How does a small protein grip a sheet whose exposed face mixes greasy side chains with polar and acidic ones? It has to cover the former without leaving the latter short of partners. That is the problem posed by this surface-adhesin protein E-like domain-containing protein from a Betaproteobacteria bacterium.

Target: MKRLIPAVLLLAALNAHADFVRYHEDDEMVSYLDAASITRAGSEARMWTIDDYRQTQTDIPNKPYRSVKSYWIFDCVKRLSDVMTALYYIEGMARGESIHAGTVELRQWDPVTPGTVGELAFKAACAKPAAARPAGAKSAGPPRGAQ

Starting minibinder: DEALAAAIRKKLRRAWGPTPVTDADVAEVLRALREGPEDAQRLTSADGRPLVVRPTIRPDGGSARPSREVFDPDDPTRRAVFGADPQHFLLPAR

Predicted complex (target, then binder):
Amino acid sequence: MKRLIPAVLLLAALNAHADFVRYHEDDEMVSYLDAASITRAGSEARMWTIDDYRQTQTDIPNKPYRSVKSYWIFDCVKRLSDVMTALYYIEGMARGESIHAGTVELRQWDPVTPGTVGELAFKAACAKPAAARPAGAKSAGPPRGAQ
Amino acid sequence: DEALAAAIRKKLRRAWGPTPVTDADVAEVLRALREGPEDAQRLTSADGRPLVVRPTIRPDGGSARPSREVFDPDDPTRRAVFGADPQHFLLPAR
Repeated sequence: MKRLIPAVLLLAALNAHADFVRYHEDDEMVSYLDAASITRAGSEARMWTIDDYRQTQTDIPNKPYRSVKSYWIFDCVKRLSDVMTALYYIEGMARGESIHAGTVELRQWDPVTPGTVGELAFKAACAKPAAARPAGAKSAGPPRGAQ
Repeated sequence: DEALAAAIRKKLRRAWGPTPVTDADVAEVLRALREGPEDAQRLTSADGRPLVVRPTIRPDGGSARPSREVFDPDDPTRRAVFGADPQHFLLPAR
């Protein structure tokens, strides 16, 4: 009797890097989100992002950084956002060790302003699955939709 | 400097609500913000009020900007937030 070693799949999953998807780019930075990190509980959603700056940032004395990995919380009903924690890295794309960390002790919700970068992250974290349609609202007919 | 102190007083009053803001508080906060501490600082204003100045973060247009919060540890739910850059701390990441 030969047994396969299923634990190998679990170890590989533990070693996988998060796949960050670009959702914004401008002359300051490129922003990425980790769709697999999205969690939903009631009206709230949480998600990791990376901001990858084009230039070294110096607004923390003696701690130059190129990237920030941030954990966001959203209220998907009230359209509010806040950051829960952020890690600051000397290298781009949150590579290497974090040189500074910030943690919010008190939730301070901000409105998600239409047309902002923050709205793009909000929409990704708060997107609803199609399976949530009302029971009476069925798709009619075959997959080829009428024009 | 007087304009800067007035701006700090305004932010503290907005955040602290009914808690009085004294000139001693403003002077101690200004001194601490200009130093740009990288760690939490426990301060005492000249009036004997305990103050905390600590690192935090603030959303700015979808990014997490380094900031500092200022509060009385006896009323820690009322915190004013300033930018982390000692040269531009009144303009925290907006």

All structures and effects on binding here are predicted by a model, not measured in a laboratory. Each variant is compared with the parent, the best design so far.

What does A64Q do in the binder's third strand? The variant ranks far lower. The backbone of Ala64 hydrogen-bonds to target Tyr88, whereas with glutamine the model cannot place the binder reliably. A longer side chain may be hard to accommodate in this parent.

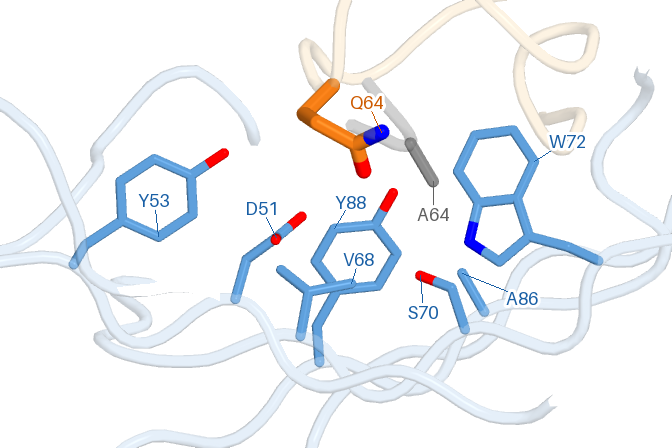
A64Q on the parent's pose near target Asp51, Ser70 and Tyr88, with the old side chain gray, the new one orange and the target blue. Throughout, dashed lines are the polar contacts of just the one model drawn; the discussion ignores those that don't recur across predictions.

And E69R, along the same strand? It also ranks far lower. Glu69 sits near target Glu105, so reversing its charge looks attractive, yet no dependable complex emerges. The contacts do not explain why.

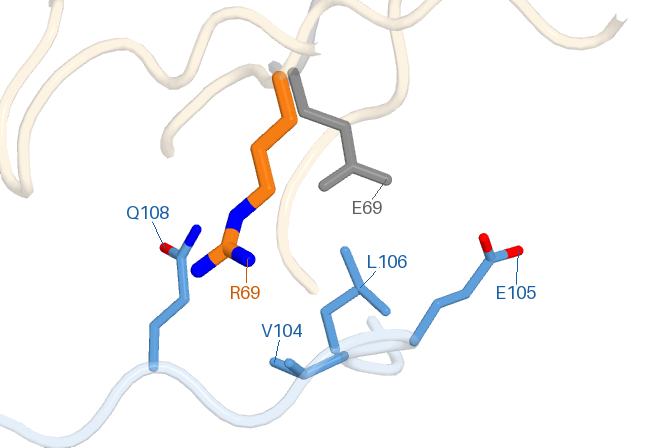
E69R on the parent's pose, near target Glu105 and Leu106.

How does P59R fare in the second strand? Predicted binding is stronger, and this becomes the parent. Pro59 rests on target Trp72 and Val83. Arginine keeps both contacts, hydrogen-bonds to Ser81 and forms salt bridges with Asp82 and Asp110. Its hydrocarbon stem and charged tip seem to suit a greasy patch with an acidic rim.

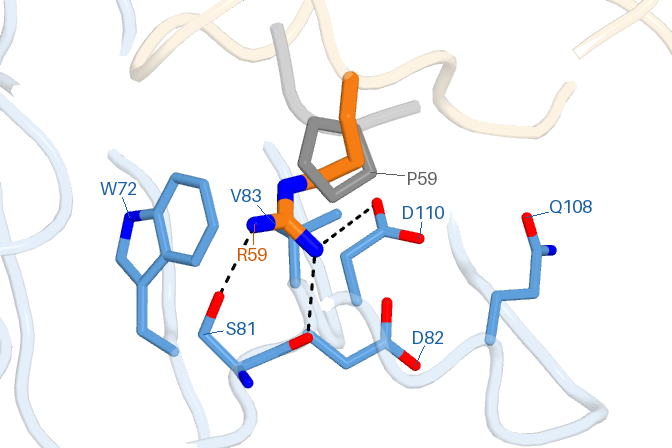
P59R with target Trp72, Ser81, Asp82, Val83 and Asp110.

What about R59H/G62S/R79F? This variant underperforms badly in silico and has no trustworthy pose. It removes the Arg59 side chain, enlarges a loop glycine that grazes target Asp51 and Trp72, and gives up loop residue Arg79, which pairs with target Glu105. Any of these could be responsible.

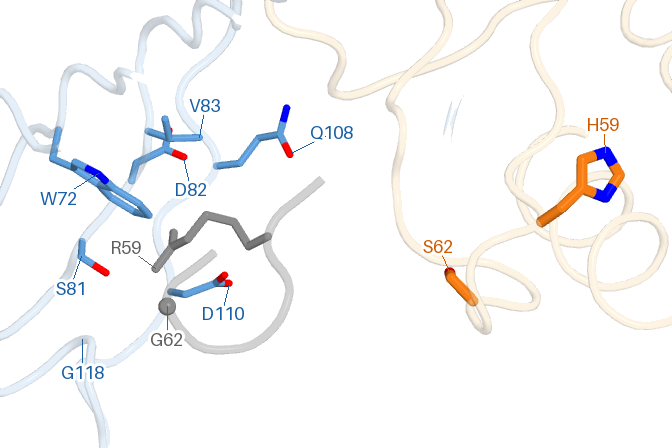
R59H/G62S on the parent's pose, near target Trp72, Asp110 and Gly118.

Does R68Y matter in the third strand? It ranks higher and is carried forward. Arg68 has no lasting target contact, and tyrosine only brushes target His100, too little to explain the gain. Elsewhere, binder Asp85 acquires a backbone hydrogen bond to target Asp59, so the benefit may be indirect.

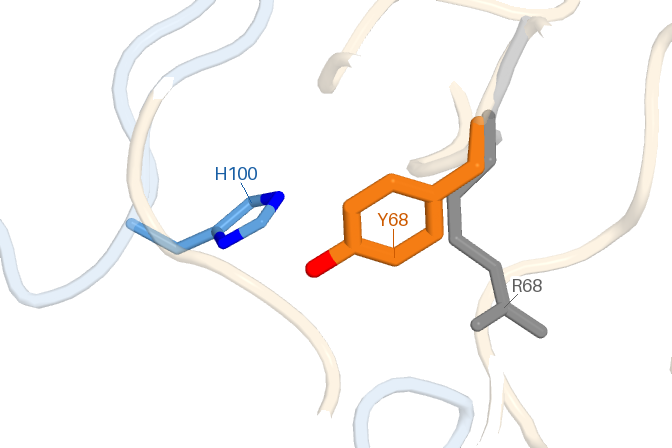
R68Y with target His100.

What happens with R65Q, also in that strand? Predicted binding is weaker. Arg65 lies against target Tyr53, hydrogen-bonds to the target's Gln57 and Tyr65, and pairs with its Asp59. Glutamine, shorter and neutral, merely grazes target Tyr88, suggesting that reach and charge both count.

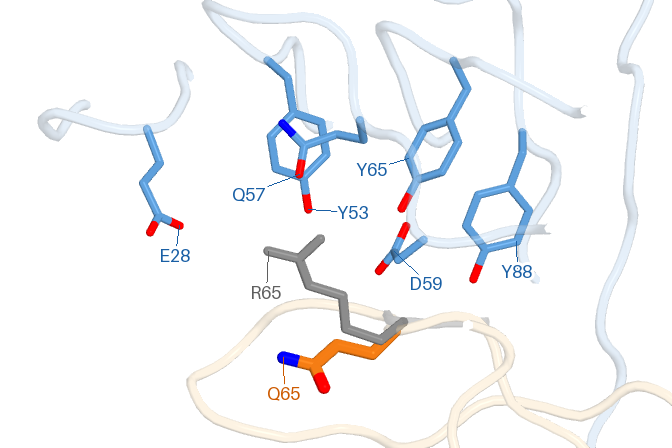
R65Q with target Tyr53, Gln57, Asp59, Tyr65 and Tyr88.

Where does R59E rank? Far below the parent. The arginine's contacts with target Trp72, Ser81, Val83 and Asp110 vanish, glutamate finds no stable partner, and the binder adopts a different pose. Repulsion from the acidic rim is a likely cause.

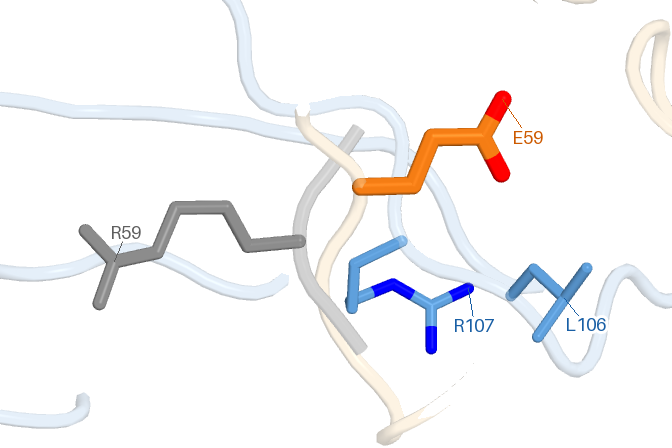
R59E near target Leu106 and Arg107, with the old binder laid onto the new pose.

What comes of E38M/P55D/A84V? The variant ranks far lower, with no reliable placement. In the parent, loop residues Glu38 and Ala84 respectively pair with target Lys63 and touch target Ile60, while Pro55, in the second strand, makes a backbone hydrogen bond to target Thr103. We cannot tell which mutation hurts.

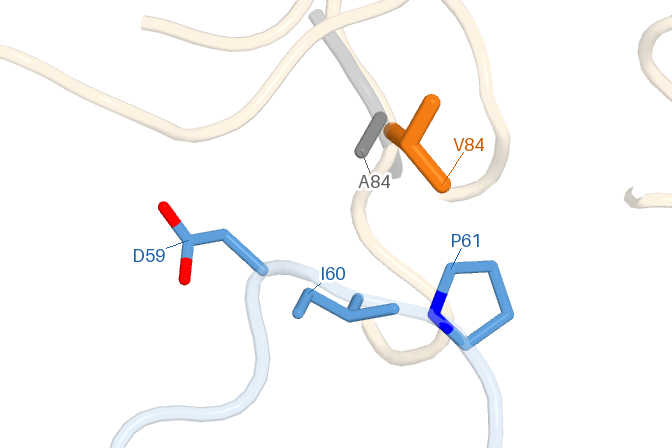
A84V on the parent's pose, near target Asp59, Ile60 and Pro61.

How does R54G/R59N/E69K compare? It underperforms in silico. Lys69 turns a like-charge encounter with target Glu105 into a salt bridge, but Gly54, in the second strand, loses the arginine's bridge to that glutamate and its hydrogen bonds to target Thr103. Asn59 still reaches target Trp72, Ser81 and Asp110, though without the charge or the Val83 contact. The losses plausibly outweigh the new pair.

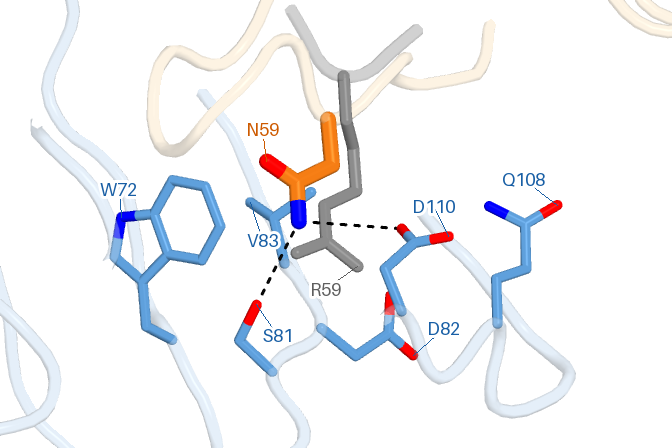
R59N with target Trp72, Ser81, Val83 and Asp110.

What does I57L do in the second strand? It ranks lower. Ile57 nestles against target Val83, Thr85, Ala86, Gly102, Thr103 and Val104, and leucine lets go of Gly102 and Thr103. The two side chains are isomers, so isoleucine's branching near the backbone probably fits better.

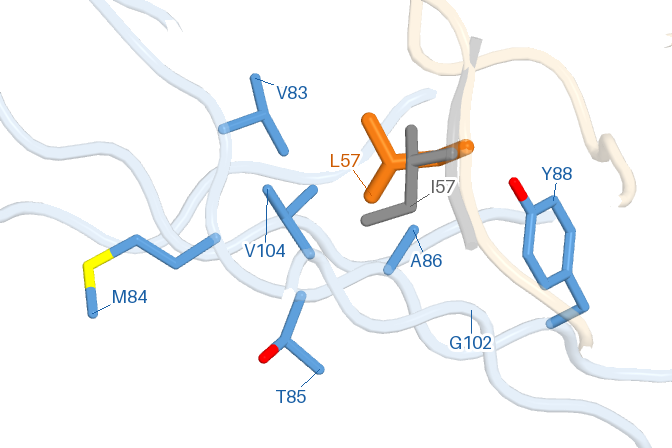
I57L with target Val83, Thr85, Ala86, Gly102 and Val104.

And I57R at the same position? Predicted binding is much weaker. The snug isoleucine contacts give way to an uncertain pose, presumably because a long, charged side chain suits this largely nonpolar patch poorly.

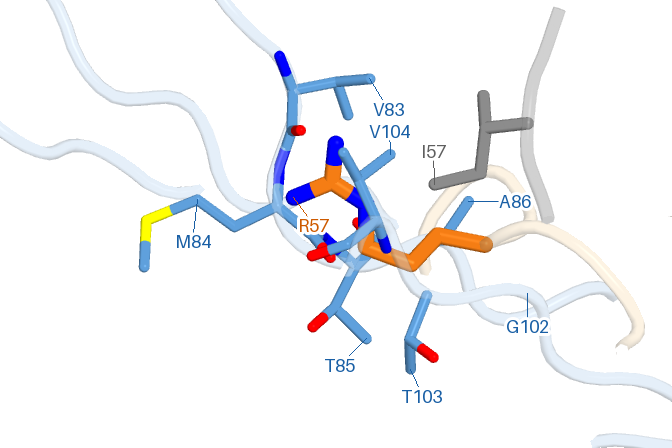
I57R on the parent's pose, near target Val83, Ala86 and Val104.

What is the effect of R65E? The variant ranks far lower. Like glutamine, glutamate trades the arginine's network for a glancing contact with target Tyr88, and binder Arg54 also loses its hydrogen bonds to target Thr103. Negative charge near target Asp59 may explain why this drop is steeper than with glutamine.

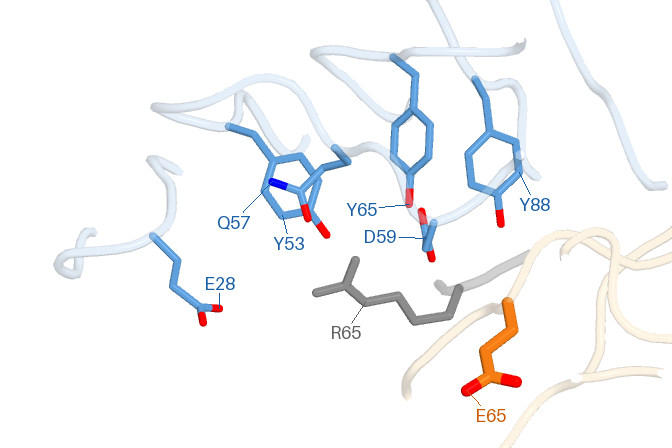
R65E with target Tyr53, Gln57, Asp59, Tyr65 and Tyr88.

How does A64Q/F71Y/P92A fare? It outperforms the parent in silico and replaces it. Gln64 keeps alanine's backbone bond to target Tyr88, adds hydrogen bonds to Asp51 and Ser70, and touches Val83. In the same strand, Phe71 only skims target Glu105, whereas the hydroxyl of Tyr71 can hydrogen-bond to it. Position 92, in a helix, has no lasting target contact either way. No single mutation can take the credit, and since A64Q alone ranked far lower in the starting design, context evidently matters.

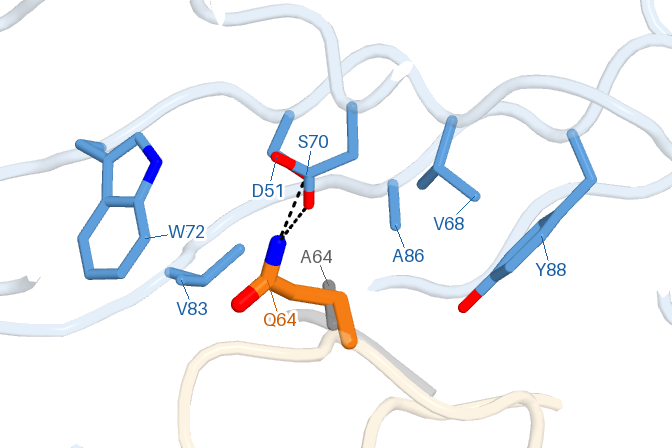
A64Q with target Asp51, Ser70, Val83 and Tyr88.

What follows from the loop mutation R79N? Predicted binding is weaker. Arg79 pairs with target Glu105 and leans on Leu106, while asparagine just skims Gln108. Binder Tyr71 loses its bond to Glu105 too, so the arginine may help hold that glutamate in place.

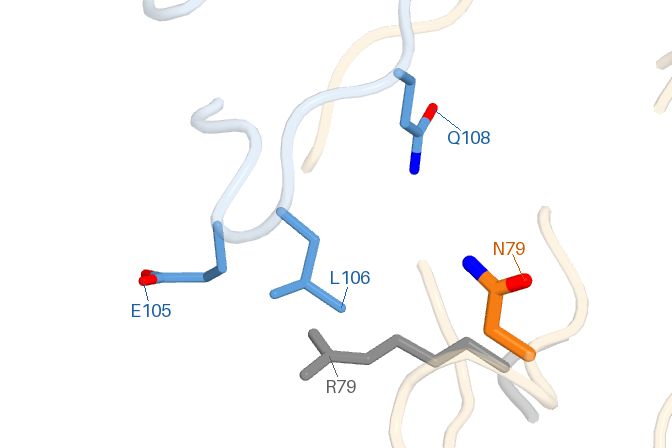
R79N with target Glu105, Leu106 and Gln108.

Where does R49L/I57L/Q64V land? It ranks far lower. Position 49, in the second strand, makes no lasting target contact before or after. Leu57 gains target Val83 but loses Gly102, and Val64 keeps its backbone bond and Val83 contact but cannot hydrogen-bond to target Asp51 or Ser70. Only I57L has been tried alone, so the blame cannot be divided.

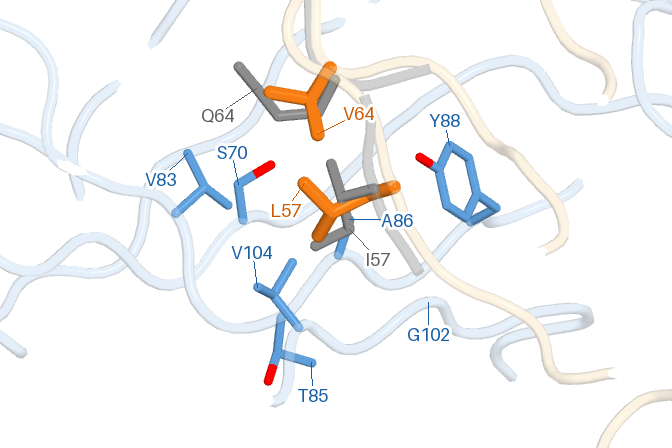
I57L/Q64V with target Ser70, Val83, Tyr88 and Gly102.

What does P55Q do in the second strand? It underperforms by a wide margin in silico. Pro55 bonds to target Thr103 backbone to backbone, and with glutamine no dependable pose remains. Glutamine has the same carbonyl, so proline's rigidity may be what presents it to the target.

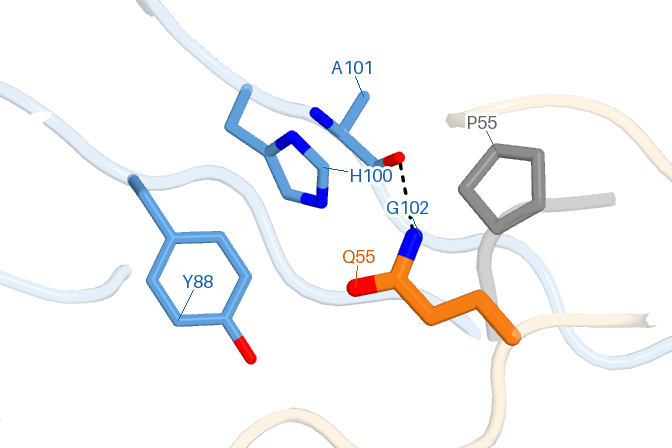
P55Q on the parent's pose, near target His100, Ala101 and Gly102.

The best design overall carries P59R, A64Q, R68Y, F71Y and P92A. It ranks far higher than the start, and its interface is predicted with confidence.

Final minibinder: DEALAAAIRKKLRRAWGPTPVTDADVAEVLRALREGPEDAQRLTSADGRPLVVRPTIRRDGGSQRPSYEVYDPDDPTRRAVFGADPQHFLLAAR

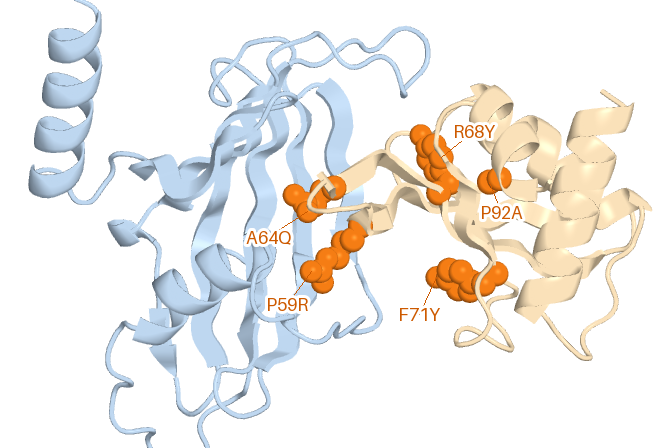
The final complex, with the target pale blue, the binder pale orange and side chains that differ from the start as orange spheres.

So what does this target want? The predictions favor a compact, branched isoleucine at binder position 57, against target Thr85, Ala86, Gly102 and Val104, with proline at 55 bonding to the backbone of Thr103. Around these they favor long, positive side chains: Arg59 across target Trp72 and Val83 to Asp110, Arg65 toward target Asp59, and Arg79, probably with Arg54, at target Glu105. Tyrosine is preferred at 68 for unclear reasons, while the hydrogen-bonding Gln64 and Tyr71 are supported only in combination, alongside Ala92. The predictions disfavor acids at 59 and 65, shorter neutral replacements for the interface arginines, leucine or arginine at 57, and glutamine at 55. They also caution against reversing a charge, as with Glu69, simply because it sits near a like one.